The target, a Mut7-C RNAse domain-containing protein from candidate division KSB1: MKCEADAIKFAVDVMLGKLARWLRILGYDTFYNPNLSAMELLKIARDENRLLLTRNKHLLSQADSVQHLLVESNHPKVQLKQVIATFNLDTSSYIFRLCTLCNTEVHPLPKDKLPDNIPKSIRDGTEFFYQCPYCLRVYWKGSHIKRFREFLDSL

The starting design, a 66-residue minibinder: QYISTIELIFKYASREYLRRLLREARMFKNGELSPYSIAGQFFKRLLKSEEEVERFIRRLERVLAQ

In silico complex, binder last:
Amino acid sequence: MKCEADAIKFAVDVMLGKLARWLRILGYDTFYNPNLSAMELLKIARDENRLLLTRNKHLLSQADSVQHLLVESNHPKVQLKQVIATFNLDTSSYIFRLCTLCNTEVHPLPKDKLPDNIPKSIRDGTEFFYQCPYCLRVYWKGSHIKRFREFLDSL
Amino acid sequence: QYISTIELIFKYASREYLRRLLREARMFKNGELSPYSIAGQFFKRLLKSEEEVERFIRRLERVLAQ
């Protein structure tokens, strides 16, 4: 049975930024801050009950009482495959739930409220838009999302 | 992208959004936002120096005074 997005939260090592972004795209609450030390990351994982994702074996020796996974590859797509398989993540039901920058829930944005800087070809060719209520970044489904979903389905 | 974010804020954001952002920007300036929080991380990405923080706050104040 696939994991629900609200049942799992991640804390991701500074070296795994692309993985963190992809997990947020899939709709999983993923703490990522490249300005924090390894010990600060560990504290967040403990305090917020997050699964720690890291390639740093030394950090794991200090990870008492913190659920964690040693991410074994340096290739982002392989990293994502490992995480999805290990935790049996649902890769379809929560897509676009979260802002990739703010890690907060996005809301539907009516097309008549789109910022003028969105090209007309995108506005006319795209059915649904979403906006982060915090940073105001606009999101939409493009061809890269279709290719990403096809890749995920092939894993 | 922070250029696009600043334009979004001042061109499209509601007054309610700007008031919240001013409160949080003042907290960020004073070291009162957790670096782990959404707001703390947002301002860290957006504003790179104390001068930028002060300029951003002054601009919010001017817009909200209108």

The site was built mostly from target loops. At its centre lay target Y134, surrounded by Y17, R20 and E24 from the binder's second helix and I38 and F42 from its third. On one side, binder L8 and Y12 of the first helix rested against target P115. On the other, a binder loop carrying P35 and Y36 reached target N33, L36 and I44. Nothing was measured at the bench: every structure and every effect on binding here was computed.

## Round 1: Y36W and A39I

Once Y36W and A39I were made, the predicted interaction with the target was severely undermined relative to the starting design, our first reference. Binder Y36 had lain against target L36 and I44, while A39, on the third helix, only grazed target Y134. The variant could not be placed on the target with confidence, so its contacts were unknown. Both mutations added bulk, and either an indole in the loop or a branched side chain beside target Y134 might have caused crowding. Neither was kept.

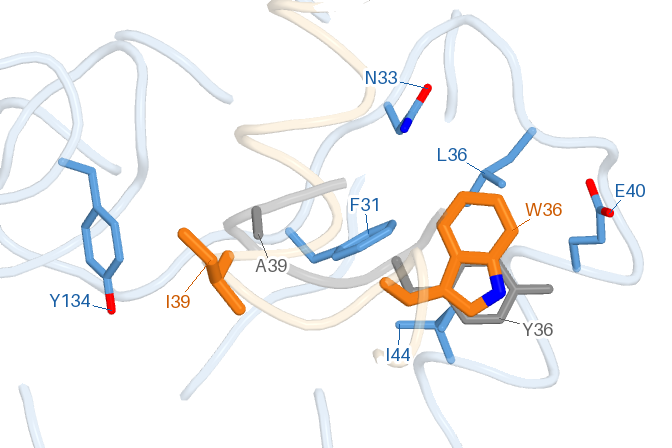
Binder Y36W and A39I, with old side chains in gray, new ones in orange, and target F31, N33, L36, E40, I44 and Y134 in blue. These views use one predicted model apiece and draw its polar contacts as dashes; the text follows the consensus of the predictions, so the two can differ.

## Round 2: L8Q

With L8Q, computed affinity was greatly diminished versus the reference. Binder L8, on the first helix, had nestled against target P115 and L136, whereas the glutamine merely brushed these and target N117. Proline and leucine side chains offer an amide nothing to hydrogen-bond with, so I inferred that this patch needed a nonpolar partner. The leucine stayed.

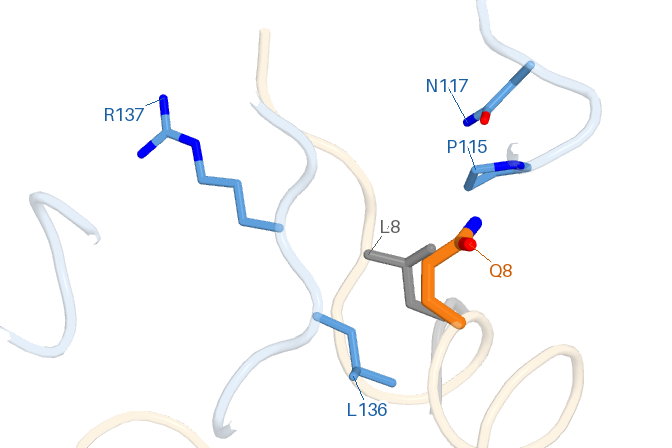
Binder L8Q with target P115, N117, L136 and R137.

## Round 3: E24Q

Variant E24Q behaved in the prediction as a badly compromised binder next to the reference. Binder E24, on the second helix, had both leaned on target Y134 and hydrogen-bonded to it. With glutamine, no reliable binding geometry emerged. The two side chains are almost the same shape, but a carboxylate is the stronger acceptor for a phenolic hydroxyl, which suggested that the charged group mattered. E24 was retained.

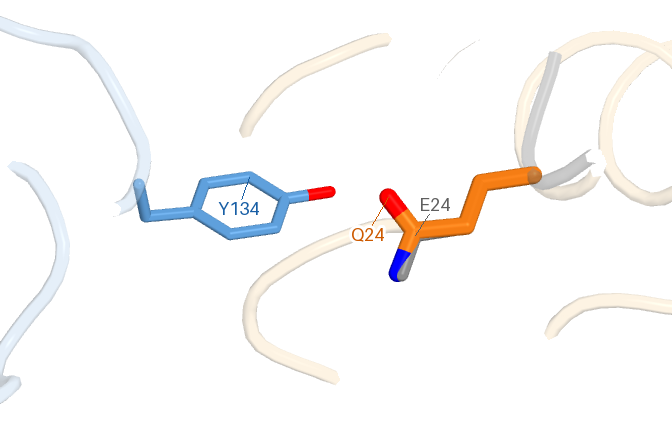
Binder E24Q beside target Y134, with the variant laid onto the earlier design's pose.

## Round 4: Y17F

I'd call Y17F a heavy loser against the reference for predicted binding. Binder Y17, on the second helix, had set its ring against target Y134 and L136 and hydrogen-bonded to the backbone of Y134. Phenylalanine removed only the hydroxyl, yet the complex became uncertain. Perhaps a bulky ring so near the target backbone was acceptable only while it carried a polar group to pair with it. The mutation was dropped.

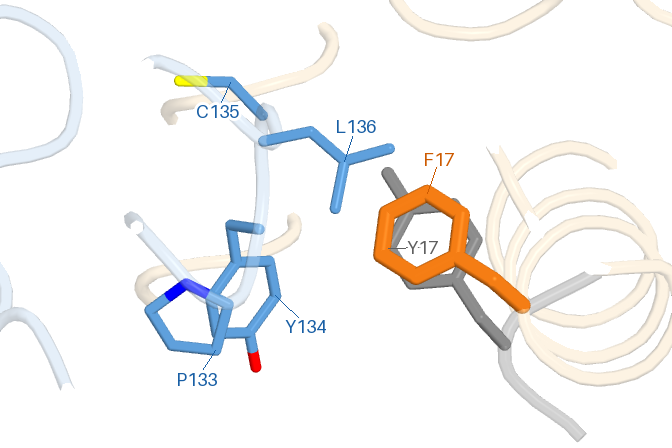
Binder Y17F with target P133, Y134, C135 and L136.

## Round 5: F42V

The binder bearing F42V was predicted to engage the target far less tightly than the reference did. From the third helix, binder F42 had covered target Y134 and C135; the valine variant found no convincing placement. Valine was probably too short to fill that space, and its branched beta carbon also suits a helix less well. F42 remained.

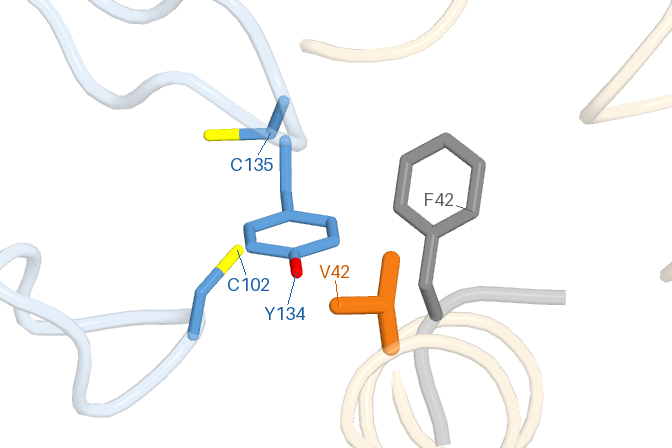
Binder F42V with target C102, Y134 and C135.

## Round 6: P35K and A39L

Once P35K and A39L were introduced, the modelled interaction became much weaker than that of the reference. The backbone of binder P35 had hydrogen-bonded to target N33, and binder A39 had sat at the edge of target Y134. There was no trustworthy complex to compare them with. Losing proline may have loosened the loop, or leucine may have crowded the target tyrosine, but the pair could not tell me which. Both were discarded.

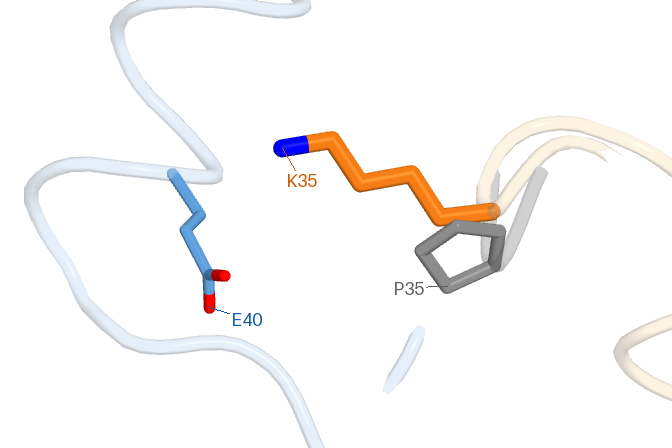
Binder P35K near target E40, with the variant superimposed on the earlier design's pose.

## Round 7: A39E

For A39E, predicted affinity fell far below that of the reference. The new glutamate actually made fuller contact with target Y134 than the alanine had, but binder E24 lost both its hydrogen bond and its packing with that tyrosine. My reading was that a longer, like-charged side chain displaced E24, so that a contact gained locally cost a more useful one nearby. The alanine stayed.

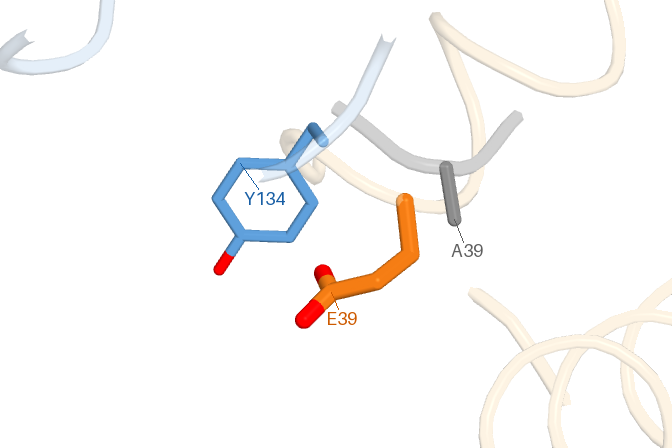
Binder A39E beside target Y134.

## Round 8: Y12F and R45F

The variant with Y12F and R45F was modelled as a much poorer binder than the reference. Binder Y12 had rested on target P115 and hydrogen-bonded to the backbone of target D116. Binder R45, on the third helix, had lain along target L101 and bonded to its backbone. A phenylalanine side chain can make neither hydrogen bond, a plausible reason for the loss, although the variant's position was unresolved and neither mutation was tested alone. The reference was unchanged.

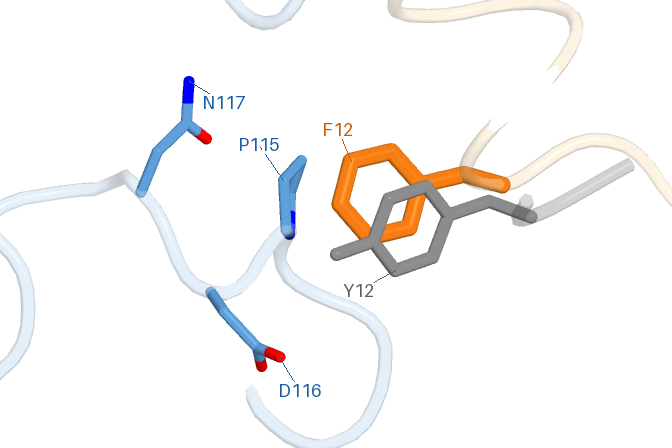
Binder Y12F with target P115, D116 and N117.

## Round 9: E24W and A39W

I'd call E24W with A39W a loser for computed binding, far behind the reference. The pair removed the binder carboxylate that had held target Y134 and put an indole where alanine had only skimmed that residue. No dependable arrangement of the chains resulted. Two tryptophans were probably more than the space around the tyrosine could take, though the missing carboxylate alone might have sufficed. Neither went forward.

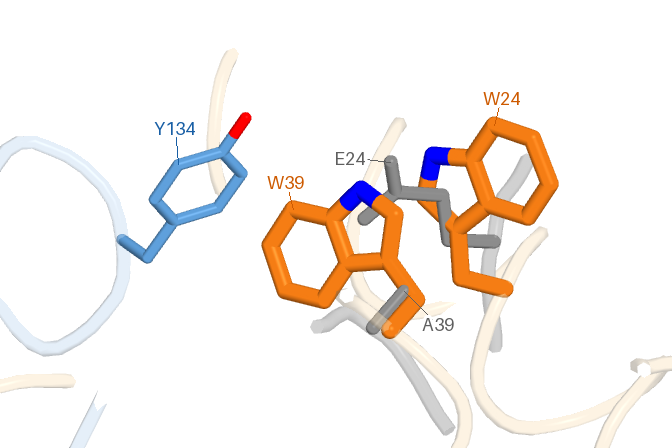
Binder E24W and A39W with target Y134.

## Round 10: I38L and R45N

The binder bearing I38L and R45N was expected to hold the target much less tightly than the reference did. Binder I38 had fitted against target T104 and Y134, and R45 had reached the backbone of target L101. The new contacts could not be read with any confidence. Leucine keeps the volume of isoleucine but moves its branch, and asparagine is polar but lacks the reach of arginine, so either shape or length could have been responsible. Both original residues were kept.

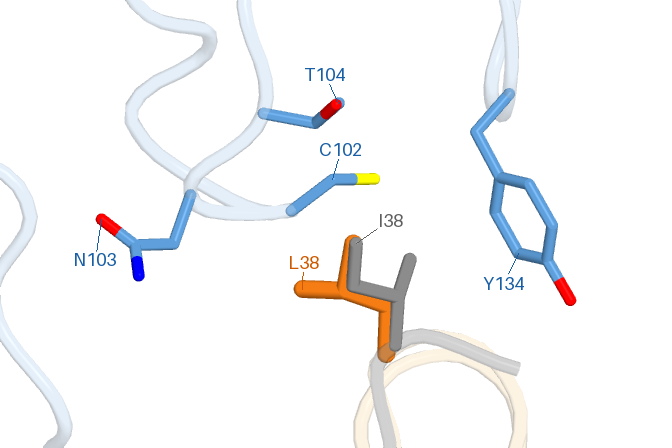
Binder I38L with target C102, N103, T104 and Y134.

## Round 11: E24S

Once E24S was made, the computed interaction was sharply weakened relative to the reference. The variant had no well-defined seat on the target. Serine can hydrogen-bond, but it was probably too short to reach target Y134 as binder E24 had. Together with the glutamine result, this pointed to a need for the carboxylate, presumably at the full length of glutamate. E24 again stayed.

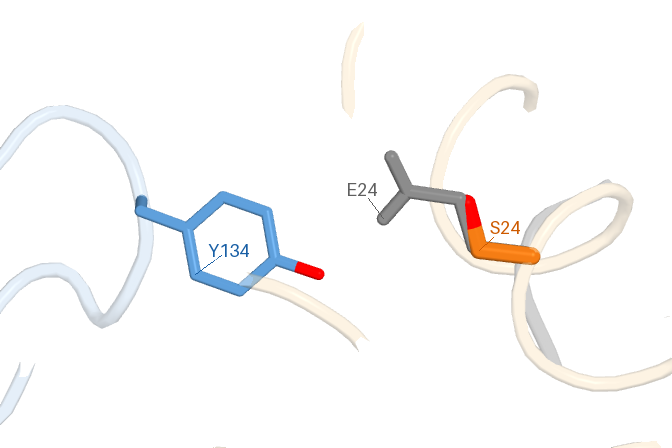
Binder E24S beside target Y134, with the variant overlaid on the earlier design's pose.

## Round 12: Y17Q and M27E

With Y17Q and M27E, predicted affinity improved over the reference. Binder Q17 gave up the tyrosine's packing and its hydrogen bond to the target backbone, and only lightly touched target Q131, P133 and L136. Binder position 27, also on the second helix, had no consistent target contact as either methionine or glutamate.

The gains appeared elsewhere. Binder T5 came against target C135, binder Y12 added a hydrogen bond to target D116, and binder R20 bonded to the backbone of target P133, although binder Q41 lost its packing against target N33. Removing the ring may have let the helices settle differently, but I could not divide the credit between the mutations. Both were carried forward in the new reference.

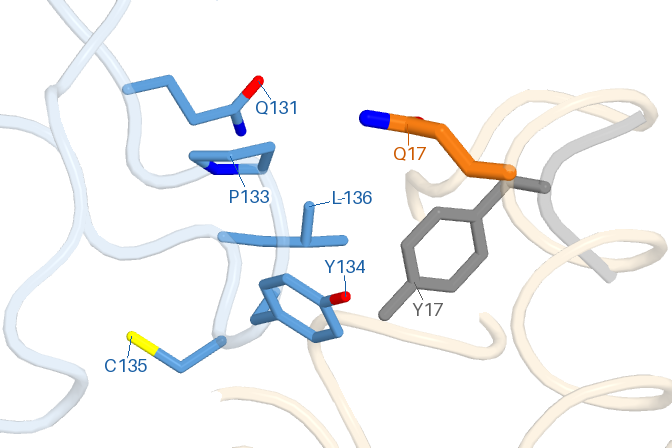
Binder Y17Q with target Q131, P133, Y134, C135 and L136.

## Round 13: L8W and A13K

The variant with L8W and A13K behaved, as modelled, as a severely compromised binder beside the new reference. Binder L8 had still been lying on target P115 and L136, while A13, in the loop after the first helix, just reached L136. The variant's placement was too uncertain to interpret. Tryptophan kept the hydrophobic character but may have been too large, and lysine may have brought unwelcome length and charge to a nonpolar patch. Both were dropped.

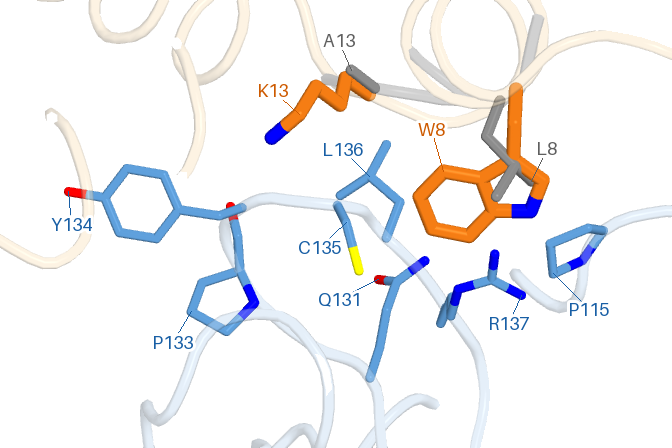
Binder L8W and A13K laid onto the earlier design's pose, with target residues including P115, Y134 and L136.

## Round 14: T5Y and A39W

I'd call T5Y with A39W a loser for predicted binding, by a wide margin. In the reference, binder T5 on the first helix sat against target C135, and binder A39 now made proper contact with target Y134. No credible complex formed with the aromatic replacements. Where small side chains already met the target, large rings could well have pushed the chains apart, though either mutation might have been the cause. The reference stood.

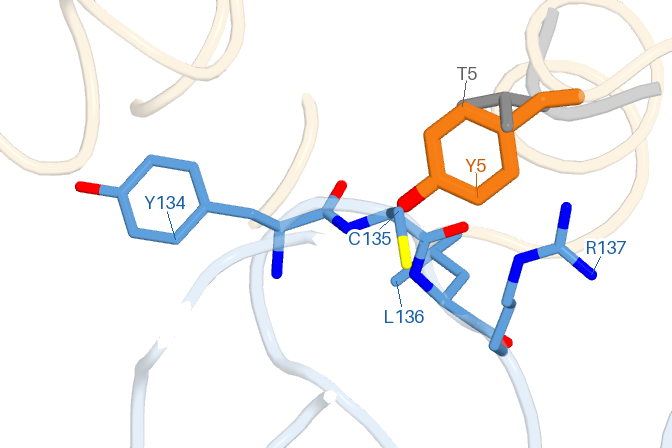
Binder T5Y superimposed on the earlier design's pose, with target Y134, C135, L136 and R137.

## Round 15: R20Y and K44D

The binder bearing R20Y and K44D was computed to engage the target far less tightly than the reference did. Binder R20 had flanked target Y134 while hydrogen-bonding to the backbone of target P133; binder K44, on the third helix, had no persistent partner on the target. The variant's binding mode was unclear. Tyrosine would struggle to copy the flexible reach of arginine, but aspartate is a poor helix former and could have done harm indirectly. Neither was kept.

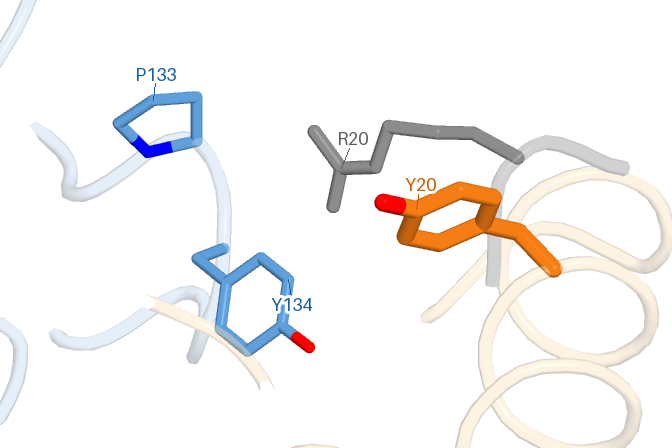
Binder R20Y with target P133 and Y134.

## Round 16: Q17T

Once Q17T was made, the predicted interaction was greatly strengthened over the reference. Binder Q17 had brushed target Q131, P133 and L136, and threonine kept only a glancing contact with P133, so these contacts did not explain the gain. One reading that also fitted the tyrosine, phenylalanine and glutamine results was that this position suited a polar side chain, preferably one compact enough to leave its neighbours room. T17 was carried forward.

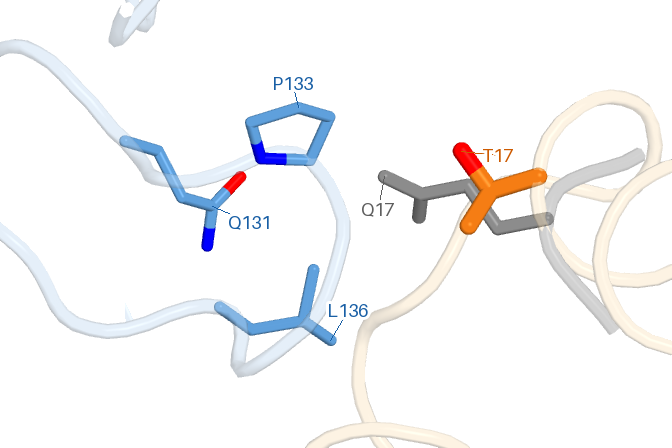
Binder Q17T with target Q131, P133 and L136.

## The final design

The best design differed from the start by Y17T and M27E, and was predicted to bind far better, with a confidently modelled interface.

Its sequence: QYISTIELIFKYASRETLRRLLREAREFKNGELSPYSIAGQFFKRLLKSEEEVERFIRRLERVLAQ

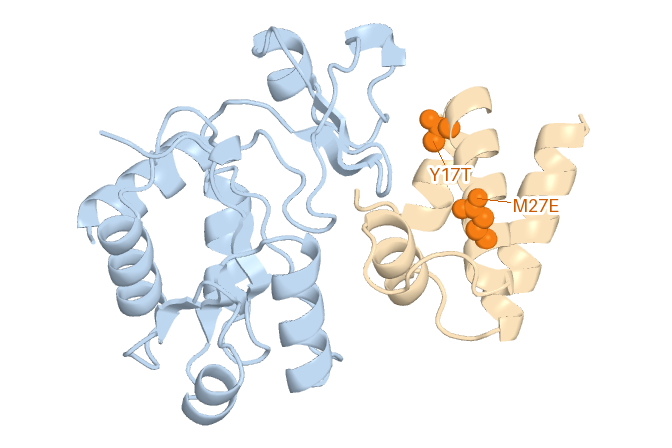
The whole final complex, with the target in pale blue, the binder in pale orange, and the side chains changed by Y17T and M27E as orange spheres.

## What the target wanted

The predictions favored a close-fitting collar around target Y134. In the final binder, L21, I38, A39 and F42 supplied its nonpolar lining, E24 hydrogen-bonded to the tyrosine, and R20 lay alongside while bonding to the backbone of target P133. Single mutations supported a glutamate at binder position 24, a large hydrophobic side chain at 42 and alanine over glutamate at 39.

Beside that core, they favored a leucine at binder position 8 against target P115 and L136. Binder Y12 bonded to target D116, binder R45 to the backbone of target L101, and binder Y36 to target E40 while covering target F31, L36 and I44. These residues, like R20 and I38, looked worth keeping, though they were only ever changed in paired mutations. At binder position 17, the preference was for a small polar residue that hardly met the target.

The changes to avoid, as modelled, were making position 8 polar, removing the carboxylate at 24, shrinking 42 and placing a bare phenyl ring at 17. Every variant that enlarged binder A39 also had much poorer predicted binding, so I would leave that side of target Y134 uncrowded.